# Nanobody swaps on a helical, lysine-rich face of an XRE family regulator

The surface covered here is a mostly helical face of a small bacterial protein. It is crowded with lysines and arginines, broken by a few greasy side chains and a lone glutamate. The target is an XRE family transcriptional regulator from Paenibacillus, a member of a family known for helix-turn-helix DNA binding. The binder is a nanobody, a single antibody domain that makes contact mainly through three loops, CDR1 to CDR3.

All structures and binding effects below are computed from models, and none has been tested in the laboratory.

Target sequence: MYFSRGRSLLKVRLKERGIKQAELARRTGISRQMISQYANNKSSMSVEVMKTISYVLGCHMEDLYQWERHNKE

Starting nanobody: QVQLQESGGGLVQAGGSLRLSCAASGSIAGIDLVGWYRQAPGKQREFVAISAGGLKIYAGSVKGRFTISRDNAKNTVYLQMNSLEPEDTAVYYCNVDIGGTEYWGQGTQVTVSA

Numbers run sequentially along each chain as shown, not by an antibody scheme. In the starting model, the binder's acids face the target's bases: D32 (CDR1) pairs with R7, D97 (CDR3) with K11 and K15, and E102 (CDR3) with K15. Greasy binder residues fill in between. L33 lies against K11 and K15, I50 against V12 and K15, L55 against L9, and I57 against V12. Framework residue F47 rests on E16. This sequence is the first parent; a variant replaces it only if its predicted binding is better.

## L33→D/I50→K

L33→D/I50→K on the binder: predicted binding far down vs. the parent sequence, which stays in place. In the parent, L33 (CDR1) covers target K11 and K15, while I50 (CDR2) sits on V12 and K15. With both swaps the model finds no reliable placement for the binder, so there are no new contacts to read. A likely reason is the loss of two greasy side chains at once, with the new lysine also bringing positive charge towards K15. The pair cannot be separated here.

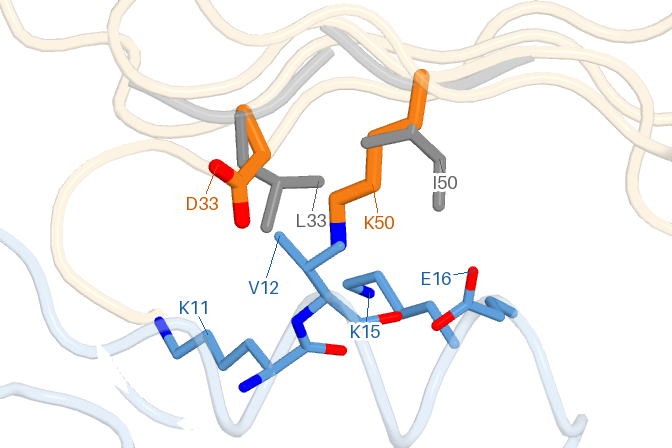
L33→D and I50→K laid onto the earlier pose, near target K11, V12, K15 and E16; old side chains gray, new ones orange, target residues blue. Here and below, any dashes link polar atoms that lie close in one sampled model; the description keeps to bonds found in a majority of the models.

## L55→F/E102→Q

In this binder, L55→F/E102→Q is predicted to reduce binding by a large margin, and the parent sequence is kept. L55 (CDR2) touches target L9, and E102 (CDR3) forms a salt bridge with K15. Again the modeled complex has no trustworthy pose, so the fate of both contacts is unknown. Glutamine is neutral and cannot replace glutamate's charge beside a lysine, which may contribute. Whether the larger ring at 55 hurts as well is left open.

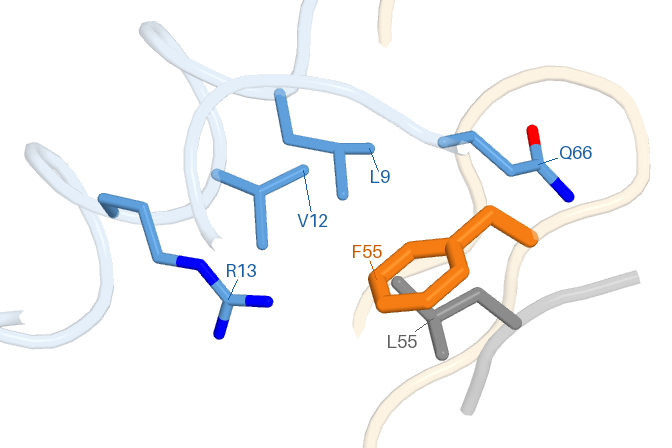
The L55→F swap with target L9, V12, R13 and Q66.

## G100→D

In the presence of G100→D, binding to the target appears enhanced in the predictions, and this variant becomes the parent sequence. G100 (CDR3) has no side chain and only grazes target K11 and N40. D100 hydrogen-bonds to Q21, S36 and N40, which suggests that a polar acid suits this polar patch. The rest of CDR3 shifts too: N95 gains a hydrogen bond to K15, the backbone of G99 gains one to K11, and E102 adds a salt bridge with K20. D97 gives up K11 but keeps K15.

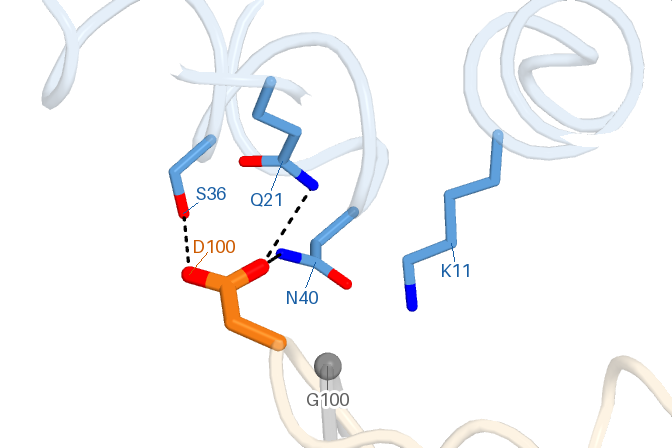
The G100→D swap with target K11, Q21, S36 and N40.

## D97→Y

A CDR3 swap, D97→Y in the binder, is predicted to weaken binding to the target strongly, so the D100 parent stays. D97 both touches K15 and pairs with it by charge. Y97 lies across K11 and K15, a wider contact, but the salt bridge is gone. Tyrosine carries no negative charge to offset the lysines, a plausible cause of the drop. D100 also loses its hydrogen bond to Q21, while the backbone of D32 gains one to R7.

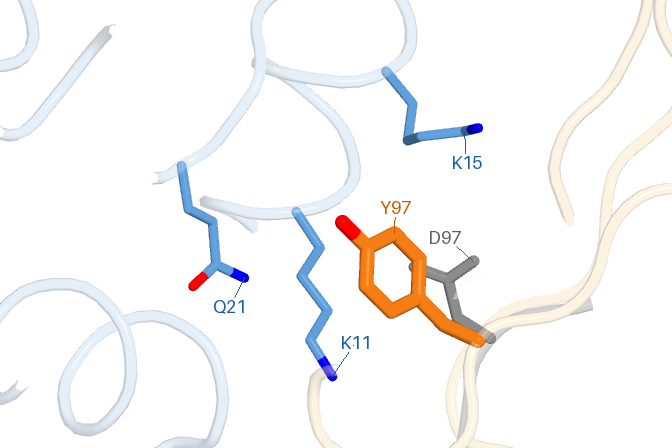
The D97→Y swap with target K11, K15 and Q21.

## A52→Y/G53→Y

A52→Y/G53→Y on the binder: predicted binding up vs. the parent sequence, and the double variant takes over as parent. These neighbors sit in CDR2, where A52 only brushes target R7 and V12, and G53 only R7. Y52 now covers R7, L9 and V12 and hydrogen-bonds to N41 and to the backbone of S8; Y53 lies against R7. Two large aromatic side chains probably fill space that alanine and glycine leave empty. Y37, in the framework, also gains a hydrogen bond to the backbone of K15, and I50 reaches E16, while D32 loses its salt bridge with R7. The swaps arrive together, so neither earns the credit alone.

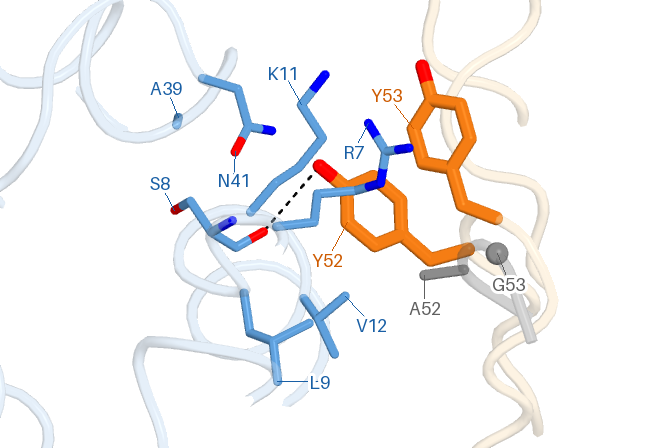
The A52→Y and G53→Y swaps with target R7, S8, L9, K11, V12, A39 and N41.

## G99→P

In this binder, G99→P is predicted to reduce binding, and the two-tyrosine parent is kept. In that parent, the backbone of G99 (CDR3) hydrogen-bonds to K11. P99 loses this bond and rests on N40 instead. Proline is far more rigid than glycine, so the loop may no longer adopt the shape it needs. D97 picks up a salt bridge with K11, but D100 drops its hydrogen bond to Q21.

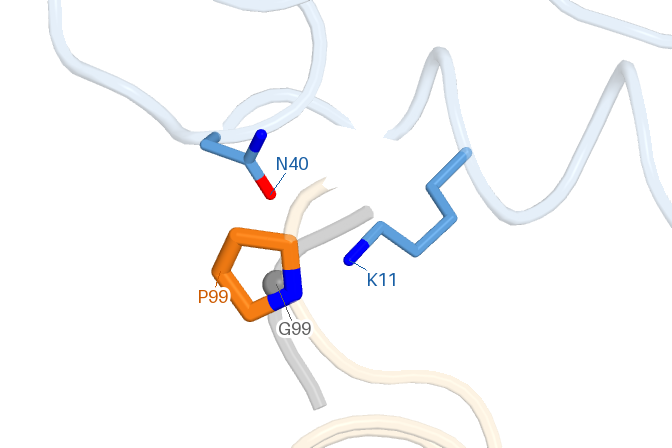
The G99→P swap with target K11 and N40.

## Y52→I/Y53→G

In the presence of Y52→I/Y53→G, binding to the target appears diminished in the predictions, so the parent sequence stands. Position 53 returns to its starting glycine, while 52 receives a greasy, non-aromatic side chain. I52 still covers R7 and V12 but loses L9 and both hydrogen bonds, and G53 merely grazes R7. Isoleucine is smaller than tyrosine and has no hydroxyl, which fits the loss. Elsewhere, D32 trades K11 for R7, I57 gains V12, L33 loses V12, and Y37 loses its bond to the K15 backbone.

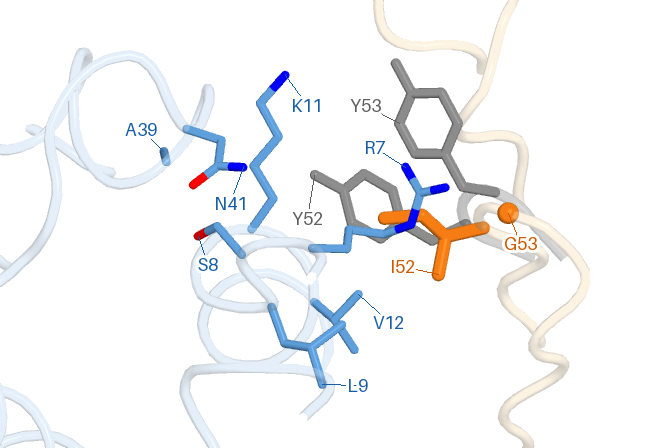
The Y52→I and Y53→G swaps with target R7, S8, L9, K11, V12, A39 and N41.

## Y53→D

A CDR2 swap, Y53→D in the binder, is predicted to weaken binding to the target; the parent sequence remains. Y53 lies against R7. D53 stays in contact with R7 and adds a salt bridge, so the local change alone does not explain the result. Losses elsewhere may matter more: Y37 no longer bonds to the K15 backbone, and I50 no longer touches E16. An opposite charge beside an arginine is not automatically a gain.

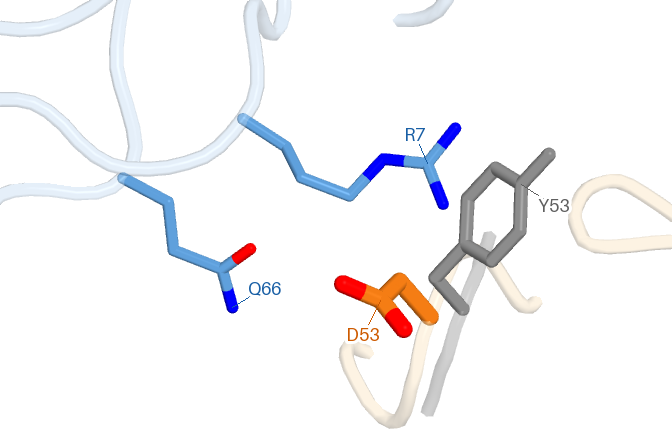
The Y53→D swap with target R7 and Q66.

## I50→R

I50→R on the binder: predicted binding far down vs. the parent sequence, which is retained. I50 (CDR2) sits snugly against K15 and E16, whereas R50 only grazes them. Arginine places positive charge next to K15, a probable penalty that its nearness to E16 does not seem to repay. The damage spreads: Y37 loses the K15 backbone, F47 loses E16, and the backbone of G99 loses K11. Y52 gains contact with K11.

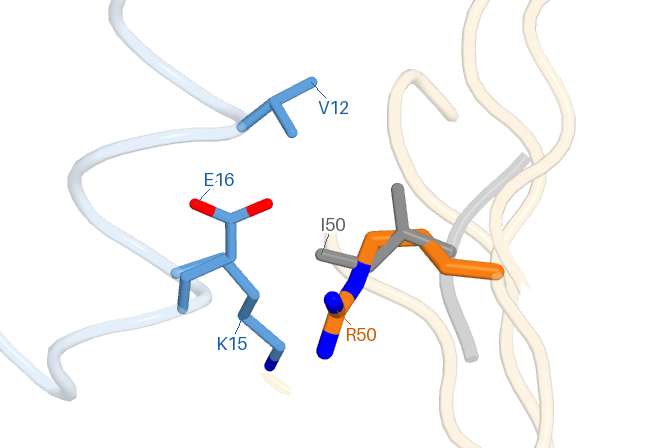
The I50→R swap with target V12, K15 and E16.

## D100→I/E102→P

In this binder, D100→I/E102→P is predicted to reduce binding heavily, and the parent sequence holds. Both residues are CDR3 acids: D100 hydrogen-bonds to Q21, S36 and N40, and E102 forms salt bridges with K15 and K20. I100 and P102 leave only glancing contact. Neither new side chain can hydrogen-bond or carry charge, which likely suits this polar, basic area poorly. L33 also loses V12, Y37 the K15 backbone, and D97 its close contact with K15. The two effects cannot be told apart.

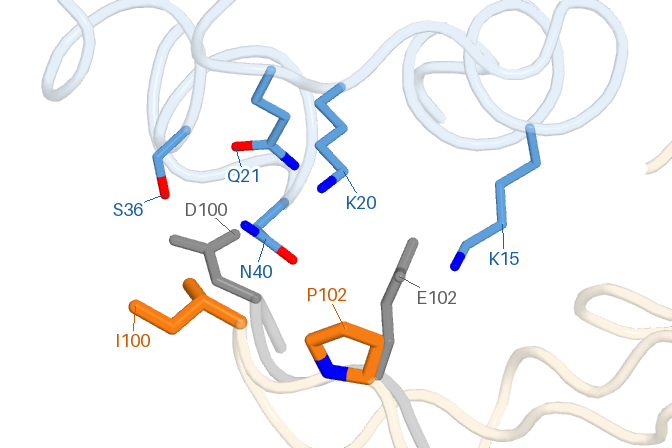
The D100→I and E102→P swaps with target K15, K20, Q21, S36 and N40.

## Y52→V/Y53→G

In the presence of Y52→V/Y53→G, binding to the target appears diminished in the predictions, and the parent sequence is unchanged. V52 keeps R7 and V12 but loses L9 and the hydrogen bonds to N41 and the S8 backbone. G53 again just skims R7. Valine, like isoleucine, is smaller than tyrosine and lacks its hydroxyl. I50 and I57 gain V12 and D32 moves from K11 to R7, but L33 loses V12 and Y37 its bond to the K15 backbone.

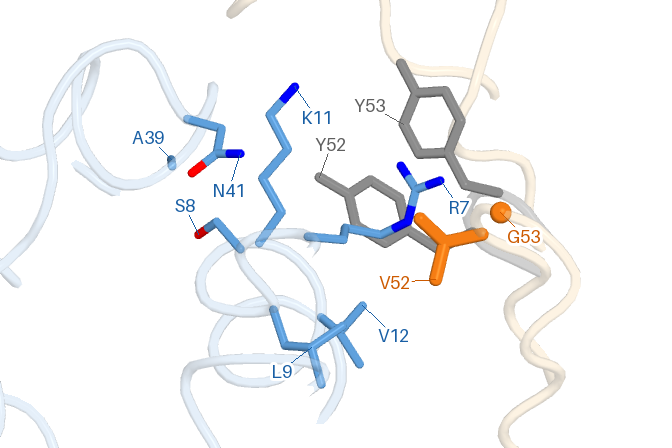
The Y52→V and Y53→G swaps with target R7, S8, L9, K11, V12, A39 and N41.

## I57→F

A CDR2 swap, I57→F in the binder, is predicted to strengthen binding to the target, and this variant becomes the parent sequence. I57 only skirts V12, R13 and E16, while F57 settles against L9 and V12. A larger aromatic side chain next to two greasy residues is a reasonable explanation. Its neighbors rearrange: L55 leaves L9 for Q66, and I50 exchanges E16 for V12.

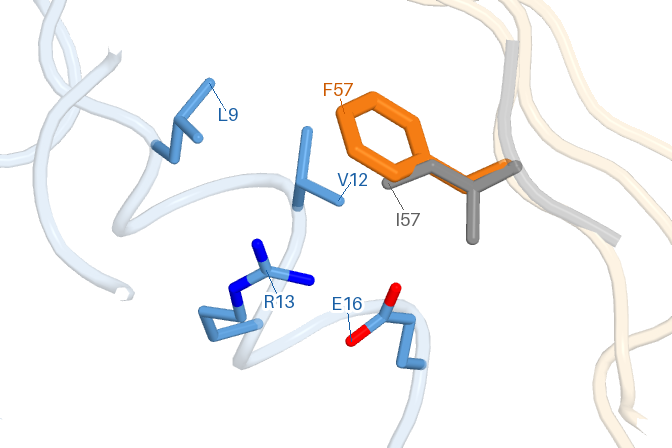
The I57→F swap with target L9, V12, R13 and E16.

## D97→Y in the F57 parent

D97→Y on the binder: predicted binding down vs. the parent sequence, which now carries F57 and stays in place. D97 touches K15 and pairs with it by charge. Y97 spreads over K11 and K15 without the salt bridge, and no other contact changes. As before, the missing negative charge is the likely cause, although the predicted drop is less severe than in the earlier background.

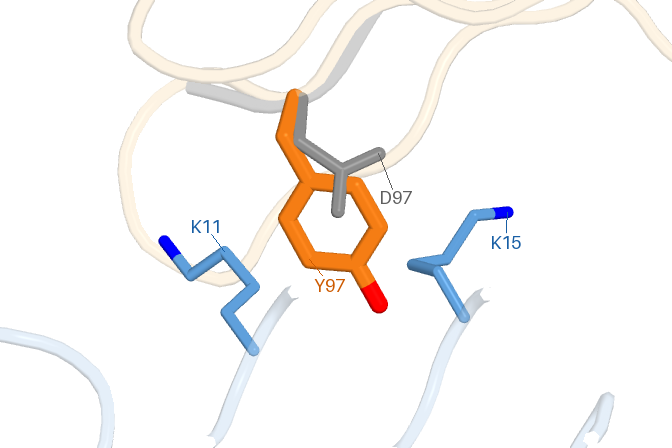
The D97→Y swap with target K11 and K15.

## Y52→I

In this binder, Y52→I is predicted to reduce binding, so the parent sequence is kept. Here Y53 is untouched, which isolates position 52. Y52 covers R7, L9 and V12; I52 holds only V12. The smaller side chain probably leaves part of the surface uncovered. Y53 gains a hydrogen bond to N41, but Y37 loses the K15 backbone and D97 its close contact with K15.

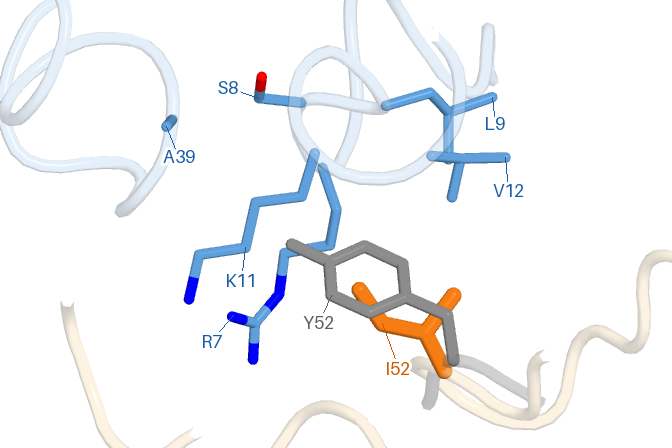
The Y52→I swap with target R7, S8, L9, K11, V12 and A39.

## F57→Q

In the presence of F57→Q, binding to the target appears diminished in the predictions, and F57 stays in the parent sequence. Q57 only grazes V12, R13 and E16, where F57 rests on L9 and V12. A polar side chain is a poor match for those greasy neighbors, which may explain the drop. L55 returns to L9 and I50 to E16, giving up Q66 and V12.

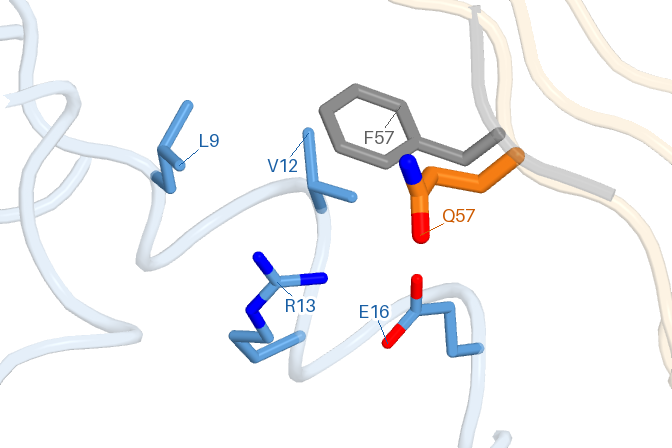
The F57→Q swap with target L9, V12, R13 and E16.

## D100→G

A CDR3 swap, D100→G in the binder, is predicted to weaken binding to the target, and the parent sequence is retained. Restoring glycine removes the hydrogen bonds to Q21, S36 and N40, since there is no side chain left to make them. N95 also loses K15, and the backbone of G99 loses K11, so D100 may help hold the loop in place as well.

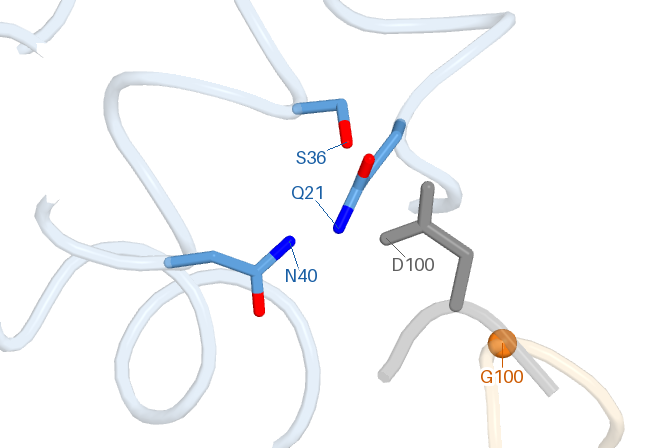
The D100→G swap with target Q21, S36 and N40.

## The sequence that stands

The overall best design is the parent carrying A52→Y, G53→Y, I57→F and G100→D. Its binding is predicted to be far better than that of the starting nanobody.

Best design: QVQLQESGGGLVQAGGSLRLSCAASGSIAGIDLVGWYRQAPGKQREFVAISYYGLKFYAGSVKGRFTISRDNAKNTVYLQMNSLEPEDTAVYYCNVDIGDTEYWGQGTQVTVSA

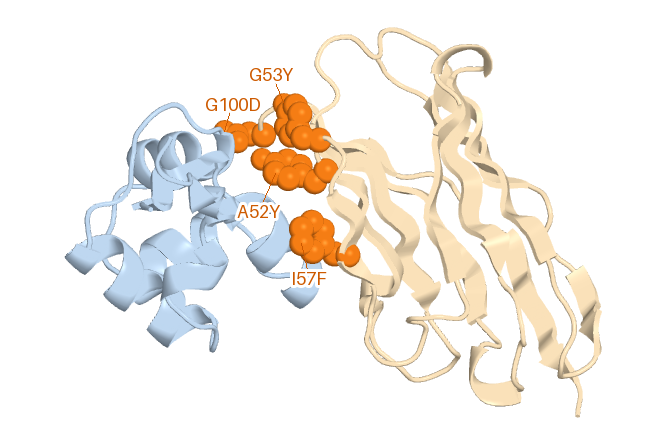
The whole final complex, target pale blue and binder pale orange, with the side chains that differ from the start as orange spheres.

## What this target wants from a binder

The predictions favor matching three kinds of ground. Facing the lysines K11, K15 and K20, the binder does best with acids. D97 is the clearest case, because tyrosine there is predicted to be worse in two backgrounds despite touching more lysine. E102 probably plays a similar role, but it was only changed alongside other residues.

Around R7, L9 and V12, broad aromatic side chains in CDR2 are favored. Y52 outperforms isoleucine on its own, and F57 outperforms both isoleucine and glutamine. Y53 is predicted to be better than aspartate, but its advantage over glycine was never isolated. At 50, a compact greasy residue is favored: arginine alone is strongly disfavored, and lysine fails in company with L33→D. That leaves the need for leucine at 33 likely but unproven, and phenylalanine at 55 equally unresolved.

By Q21, S36 and N40, an aspartate at 100 is favored over glycine in both directions of the swap. Next to it, G99 should stay flexible, since proline is predicted to cost binding.

What to avoid, then, is positive charge at 50 beside K15, loss of the acid at 97, small side chains at 52, and a polar one at 57. The Y53→D result adds a caution: a new salt bridge can still accompany weaker predicted binding if contacts elsewhere are lost.